The target is a deoxynucleoside kinase from Capnocytophaga, represented by a sequence that may be a single domain of the enzyme. The site is mostly helical, with aromatic and aliphatic side chains lying among polar and charged ones, and the binder is a nanobody. Every structure and change in binding described here is computed, not measured.

Target sequence: MEEFVKLVEHILYMENFNTAITPDLKQKFIELNRTYGNNVPDKYKADVNRLYNSFRDKQSVEVDSNAYAVS

Starting nanobody: QVQLVESGGGSVQPGESLRLSCQASGRSLSNMVMAWYRQAPGKQRELVARIFPLGVIEYGDSAWGRFTISRDNTRNTVYLQMTSLNVEDTAVYYCNGVTRVRTGGTTFRSYWGRGTQVTVSS

Predicted starting complex, target first:
């Protein structure tokens, strides 16, 4: 849990400075989210949900060249 | 409140090295984004280096290959190691810290030191 929360905060800092979020960090977020995402403290839930949808939607578009919207 | 105090500035000759320090008080640096900026007379303030809490580093164009940012959380201090200095590096160097103020949004607070002068001349 502590590792996941620190990663979420780190990504939010990177977004503030328009720093590119590397594929390795996106993958780590997805992996930790599977384990901890449902139990993250309430103050992080909105950020976690937004990041998950952002990373998943971008990945879905890259795989499907005629992409449709996915939540 | 966070206070940032720079030190280690001074006058050096071209080709020499300096190490700048920025000590924070009031908050641990471990969860902050720390950076060094510089401003030469008549120029805009520019990023020199930035270090994120988990160790991601960004360097400004002017610092690439010559300057290294690092953090010592046990001393609550951020460093800028400068090597191969030249006259174009003459500037006031500022320590900057950014912290997240609230969760559930993107509210950030920025803190600045007063700066330390670096002068490179022959």
């Amino acid at each position: 849990m502590e590792e996941f929360v620190k990663l979420v905060e780190h990504i939010l800092y990177m977004e503030n400075f328009n720093t590119a979020i590397t594929p390795d960090l996106k993958q780590k977020f997805i992996e930790l989210n599977r384990t901890y995402g449902n139990n993250v403290p309430d103050k992080y839930k909105a950020d976690v949900n937004r990041l998950y949808n952002s990373f998943r939607d971008k990945q879905s578009v890259e795989v499907d060249s005629n992409a449709y919207a996915v939540s | 409140q966070v206070q940032l105090v720079e030190s280690g500035g001074g006058s050096v000759q071209p080709g020499e090295s300096l190490r700048l320090s920025c000590q924070a008080s009031g908050r641990s640096l471990s969860n902050m984004v720390m950076a060094w900026y510089r401003q030469a007379p008549g120029k805009q303030r520019e990023l020199v280096a930035r270090i994120f809490p988990l160790g991601v580093i960004e360097y400004g164009d002017s610092a690439w290959g010559r300057f290294t940012i690092s953090r010592d959380n046990t001393r609550n201090t951020v460093y800028l190691q400068m090597t191969s200095l030249n006259v174009e590096d003459t500037a006031v160097y500022y320590c900057n810290g950014v912290t997240r103020v609230r969760t559930g949004g993107t509210t950030f607070r920025s803190y600045w030191g007063r700066g330390t002068q670096v002068t490179v001349s022959s």

Residues are numbered sequentially along each chain, without an antibody numbering scheme. In the starting model, the nanobody's CDR1 meets target Y13 and F17, while CDR2 covers these along with L7, H10, M14 and the loop residue T19. CDR3 reaches from L12, Y13, N16 and F17 across to K43, Y44 and D47. Each mutation is made in the nanobody and judged against the current lead, initially the starting design.

## Mutant 1: position 100

Changing R to L at position 100, in CDR3, makes predicted binding much stronger. The arginine lies against target L12 and Y13 and forms a salt bridge with D47. Leucine gives up the bridge, keeps the packing and a backbone hydrogen bond to Y13, and adds contact with E9. Nearby, binder R102 now meets target Y44, and binder F108 meets L12. A nonpolar side chain probably suits these greasy neighbours better than a long, charged one. This mutant becomes the current lead.

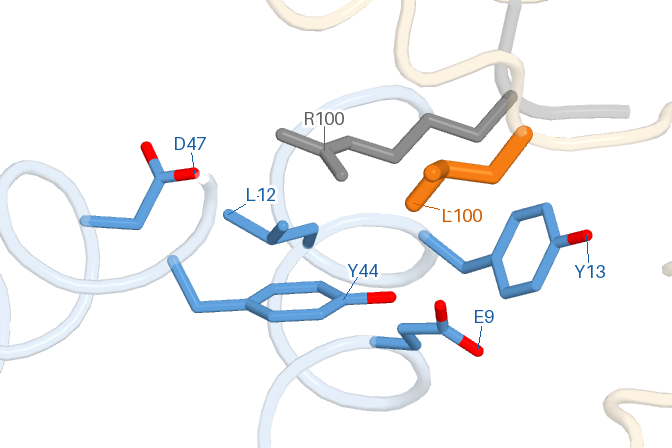
R to L at position 100, with the old side chain in gray, the new one in orange, and target E9, L12, Y13, Y44 and D47 in blue. Dashes in these pictures mark polar contacts in a single prediction; the description keeps to bonds found in a majority of the models.

## Mutant 2: position 31

Replacing N with G at position 31, in CDR1, leaves predicted binding about the same. The hydrogen bond to target Y13 involves the backbone and survives with glycine, so the side chain appears to contribute little. The lead keeps N31.

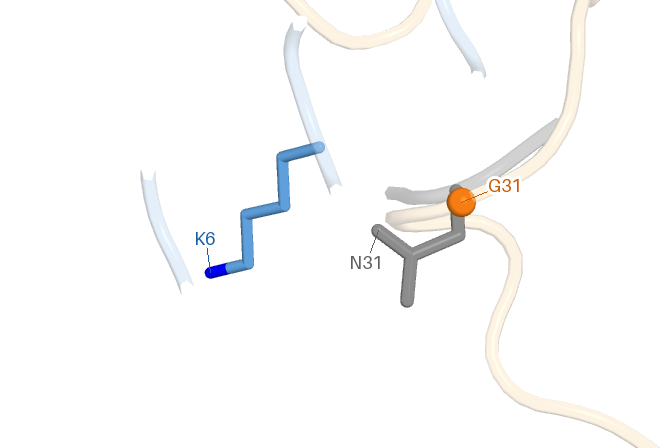
N to G at position 31, shown with target K6.

## Mutant 3: position 32

The mutation M to G at position 32 has no appreciable effect on computed binding. This CDR1 residue only grazes target Y13 in either form, suggesting that it is peripheral to the interface. M32 stays.

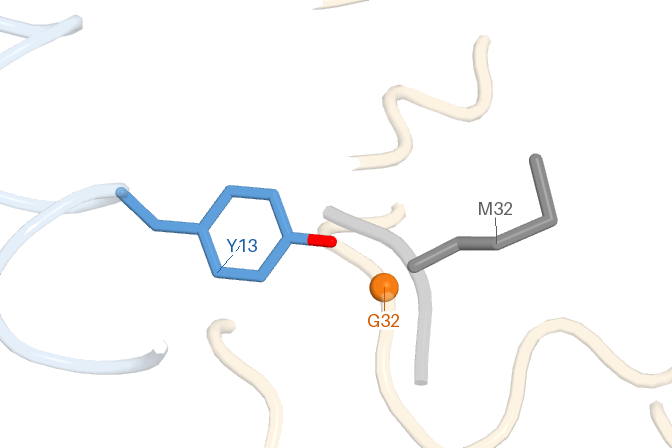
M to G at position 32, beside target Y13.

## Mutant 4: position 54

With L to Q at position 54, in CDR2, the nanobody is predicted to bind far worse. Leucine rests against target H10 and makes a backbone hydrogen bond to it. The mutant cannot be placed reliably on the target, so its contacts are unknown, although a polar amide may be a poor substitute for leucine against the histidine ring. The mutation is discarded.

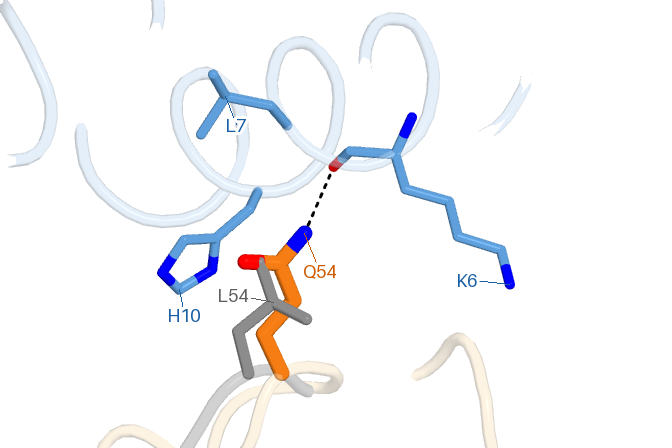
L to Q at position 54, with target K6, L7 and H10.

## Mutant 5: position 102

Substituting R to L at position 102, in CDR3, is predicted to improve binding. Arginine hydrogen-bonds to the backbone of target K43, lies against Y44 and pairs with D47. Leucine trades the polar interactions for packing against K43 and Y44. The lysine's hydrocarbon stem and the tyrosine ring plausibly make a good seat for it, and removing a positive charge beside K43 may also help. The new lead carries L100 and L102.

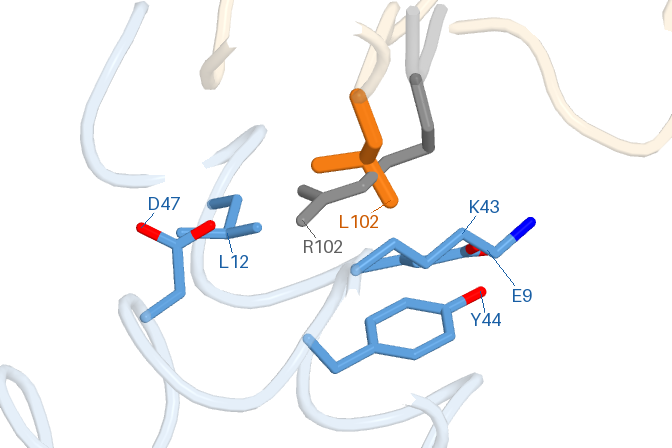
R to L at position 102, among target residues including K43, Y44 and D47.

## Mutant 6: position 53

Computed binding goes down on changing P to M at position 53. In the current lead this CDR2 proline contacts target Y13, whereas methionine reaches both Y13 and H10. The contacts therefore do not explain the loss; proline's rigid ring may help to hold the loop in shape. P53 is retained.

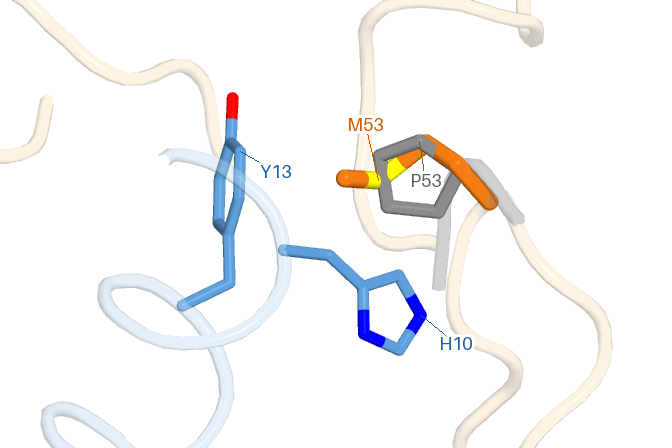
P to M at position 53, next to target H10 and Y13.

## Mutant 7: position 102

The mutant with L to T at position 102 ranks lower than the current lead. Threonine makes no consistent contact with the target, and is probably too short and polar to replace leucine against K43 and Y44. A new contact between binder F52 and target T19 does not compensate, and L102 stays.

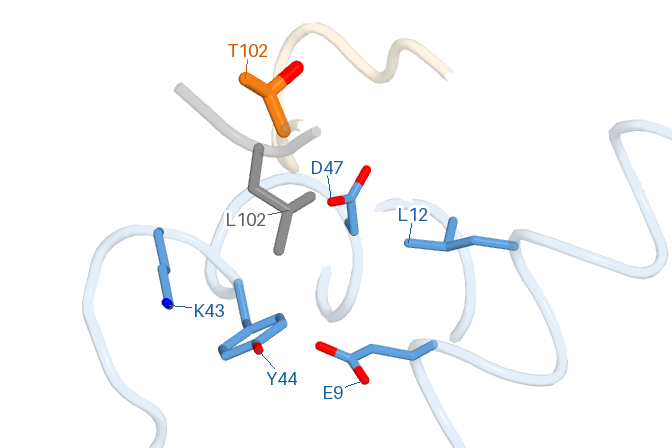
L to T at position 102, with target K43, Y44 and D47 among the residues drawn.

## Mutant 8: position 50

Exchanging R to M at position 50, in CDR2, is predicted to impair binding. Both side chains lie against target F17, so the contacts give no clear reason. Arginine's flat, charged tip may interact with the aromatic ring in a way that methionine cannot. The lead is unchanged.

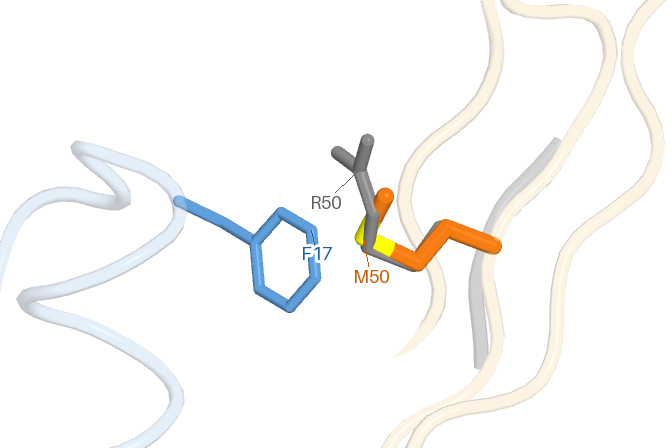
R to M at position 50, beside target F17.

## Mutant 9: position 50

Predicted binding is weaker with R to Q at position 50. The shorter glutamine only brushes target F17. Taken with the methionine mutant, this suggests that neither a nonpolar chain nor a neutral polar one reproduces arginine's combination of reach and charge. R50 remains.

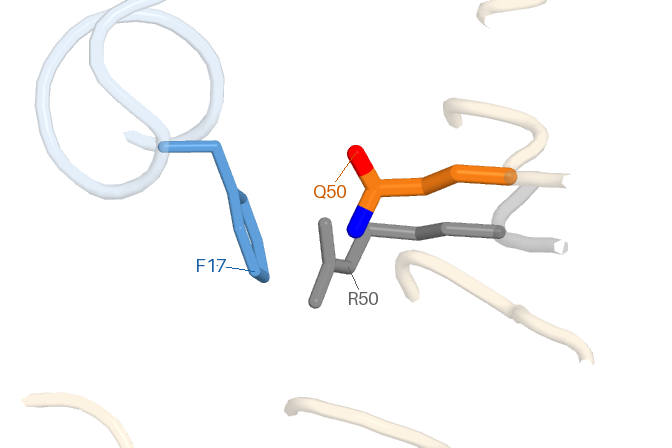
R to Q at position 50, beside target F17.

## Mutant 10: position 100

On changing L to V at position 100, computed binding goes up. Valine loses contact with target L12 but still meets E9 and Y13 and preserves the backbone hydrogen bond to Y13. Over in CDR2, binder L54 picks up contact with target L7. A more compact nonpolar residue may let the nanobody settle better along the helix. The current lead now combines V100 with L102.

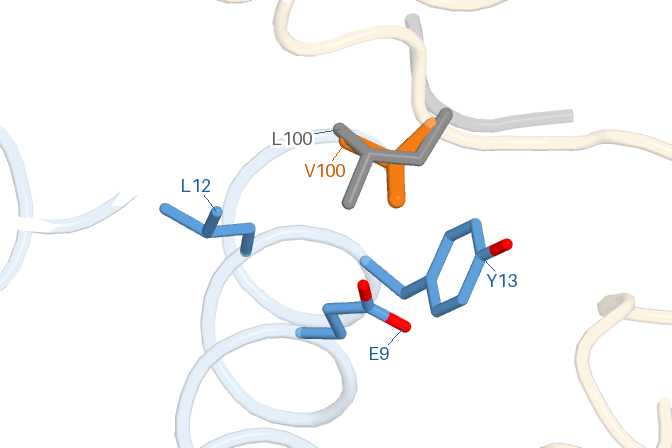
L to V at position 100, with target E9, L12 and Y13.

## Mutant 11: position 55

The mutation G to I at position 55, in CDR2, gives weaker predicted binding. Glycine only skims target H10, and isoleucine finds no lasting contact. So little changes at the interface that the cause may lie within the loop, since glycine allows backbone angles that a β-branched residue resists. The lead keeps G55.

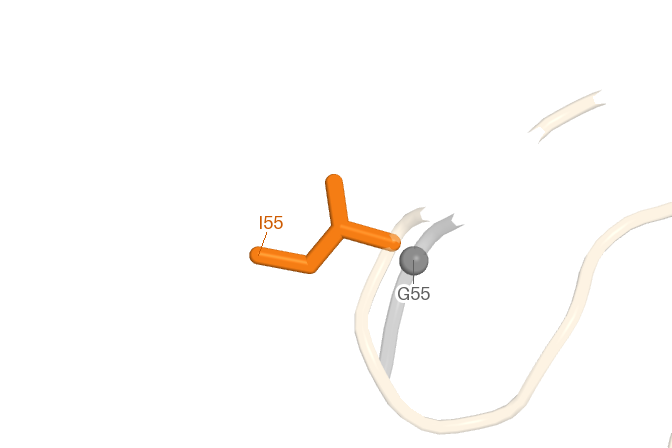
G to I at position 55, with no target residue close enough to be drawn.

## Mutant 12: position 52

With F to L at position 52, the design is predicted to bind worse. This CDR2 phenylalanine sits among target H10, Y13, M14 and F17. Leucine holds on to H10 and M14 but loses Y13 and F17, which suggests that a broad aromatic ring is needed to span the patch. F52 is retained.

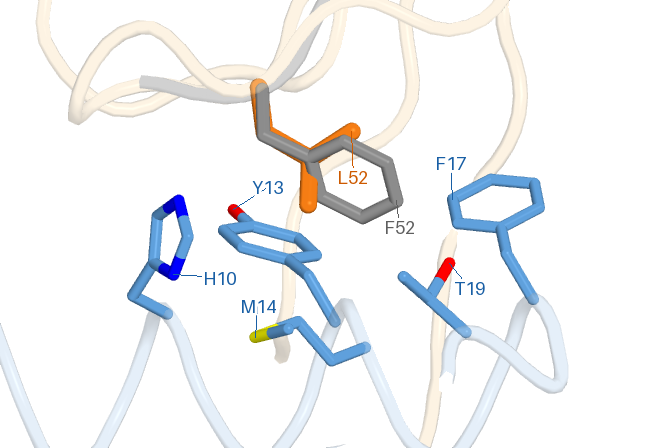
F to L at position 52, with target H10, Y13, M14, F17 and T19.

## Mutant 13: position 102

Changing L to P at position 102 sends computed binding sharply down. Proline still touches target Y44 but no longer K43, while binder V100 gains contact with target L12. These modest shifts hardly account for so large a fall, and proline may also constrain the CDR3 backbone unfavourably. The mutant is set aside.

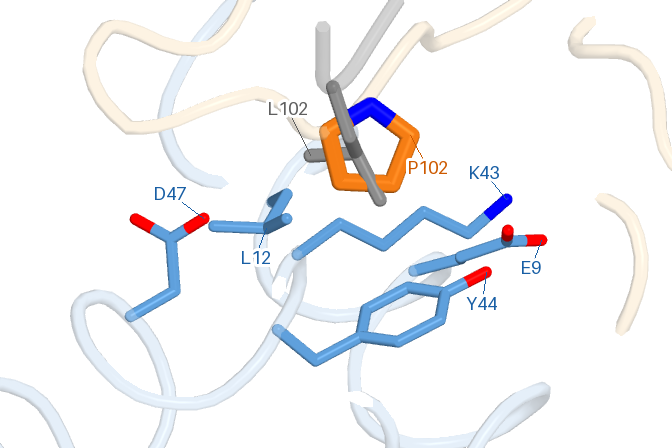
L to P at position 102, near target residues including K43, Y44 and D47.

## Mutant 14: position 33

The mutant with V to Y at position 33, in CDR1, ranks far lower. Valine fits against target Y13 and F17, whereas the tyrosine mutant yields no dependable model of the complex. A likely explanation is that there is no room for another large ring here. V33 stays.

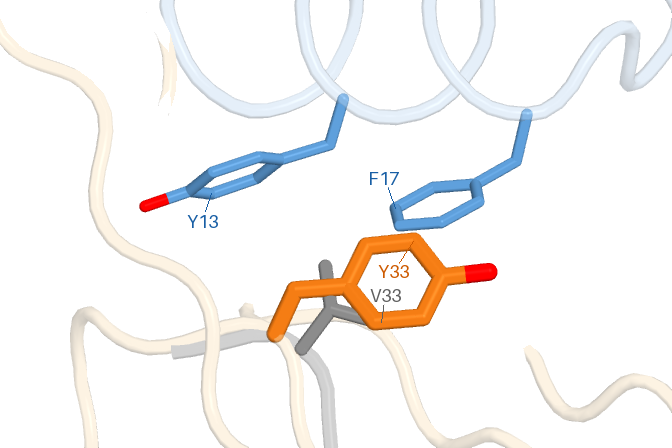
V to Y at position 33, beside target Y13 and F17.

## Mutant 15: position 54

Substituting L to I at position 54 is predicted to impair binding severely. Isoleucine still lies against target H10, but loses the backbone hydrogen bond to it and the contact with L7. Binder P53 also parts from H10, and binder E58 stops packing against target T19. Since the two isomers are similarly hydrophobic, shape seems to matter: branching next to the backbone may displace CDR2. The lead keeps leucine.

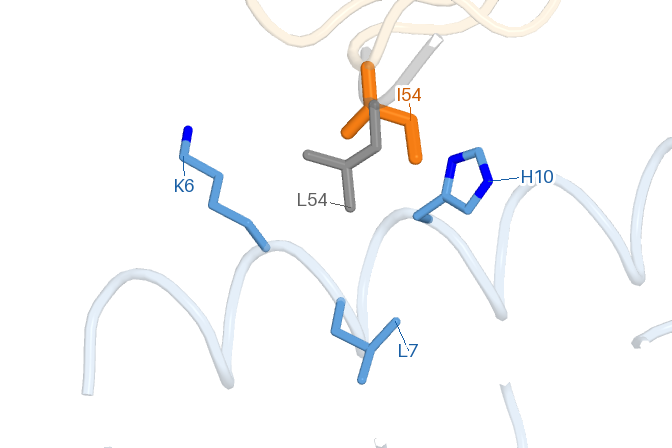
L to I at position 54, with target K6, L7 and H10.

## Mutant 16: position 100

Predicted binding is much weaker with V to R at position 100, which restores the starting residue. Arginine forms salt bridges with target E9 and D47, lies against L12 and Y13, and keeps the backbone hydrogen bond. However, binder L102 loses target Y44, and binder T106 loses its hydrogen bond to D47. The long, charged side chain apparently disturbs the rest of CDR3 by more than its salt bridges repay. V100 remains.

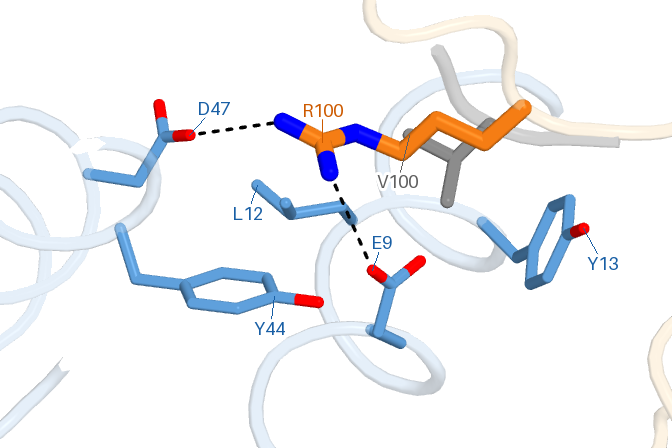
V to R at position 100, with target E9, L12, Y13, Y44 and D47.

## Mutant 17: position 99

The mutant with T to I at position 99, in CDR3, ranks about level with the current lead. Each residue makes only marginal contact with target Y13, so the extra hydrophobic surface presumably goes unused. T99 is kept.

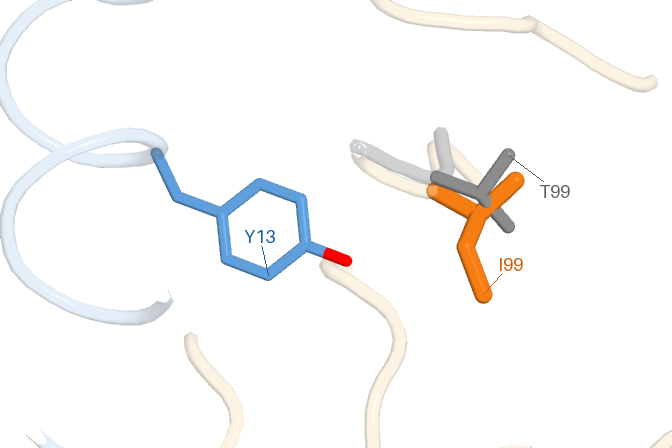
T to I at position 99, beside target Y13.

## Mutant 18: position 54

Computed binding goes down with S in place of leucine, the mutation L to S at position 54. Serine touches target H10 but loses L7 and the backbone hydrogen bond, and binder P53 also loses H10. The penalty is smaller than for glutamine or isoleucine, perhaps because a small residue leaves a gap without forcing a poor fit. L54 stays.

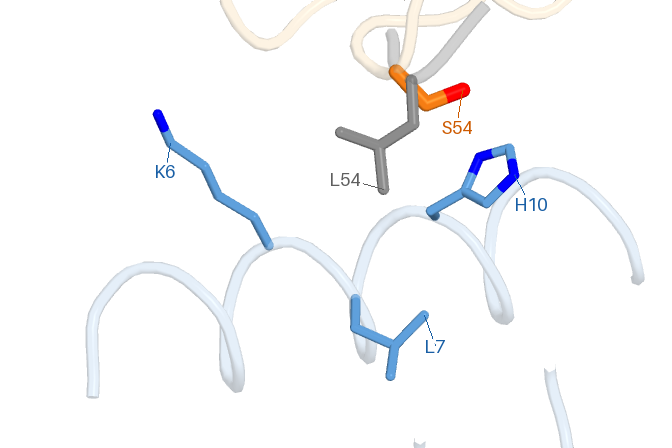
L to S at position 54, with target K6, L7 and H10.

## The final design and the target's preferences

The best design overall carries R to V at position 100 and R to L at position 102. It is predicted to bind far better than the starting nanobody, and its interface is modelled with confidence.

Final nanobody: QVQLVESGGGSVQPGESLRLSCQASGRSLSNMVMAWYRQAPGKQRELVARIFPLGVIEYGDSAWGRFTISRDNTRNTVYLQMTSLNVEDTAVYYCNGVTVVLTGGTTFRSYWGRGTQVTVSS

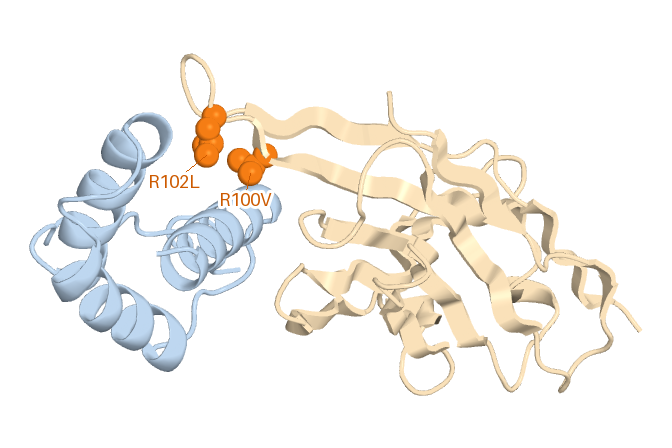
The final complex, with the target in pale blue, the nanobody in pale orange and the side chains that differ from the start as orange spheres.

The predictions favour a binder that fits closely around target H10, Y13 and F17 and extends nonpolar packing to K43 and Y44. In CDR3, this means a compact hydrophobic residue at position 100, where valine ranks above leucine, and leucine at 102. In CDR2, it means an aromatic ring at 52, leucine specifically at 54 against L7 and H10, and arginine at 50 against F17, with P53 and G55 probably maintaining the loop's shape. Position 33 appears to need a small side chain, whereas 31, 32 and 99 tolerate the substitutions tried.

The predictions argue against arginine at 100 or 102, despite the salt bridges on offer from the target's acidic residues. They also disfavour threonine or proline at 102, a bulky ring at 33, and even so conservative a replacement as isoleucine at 54.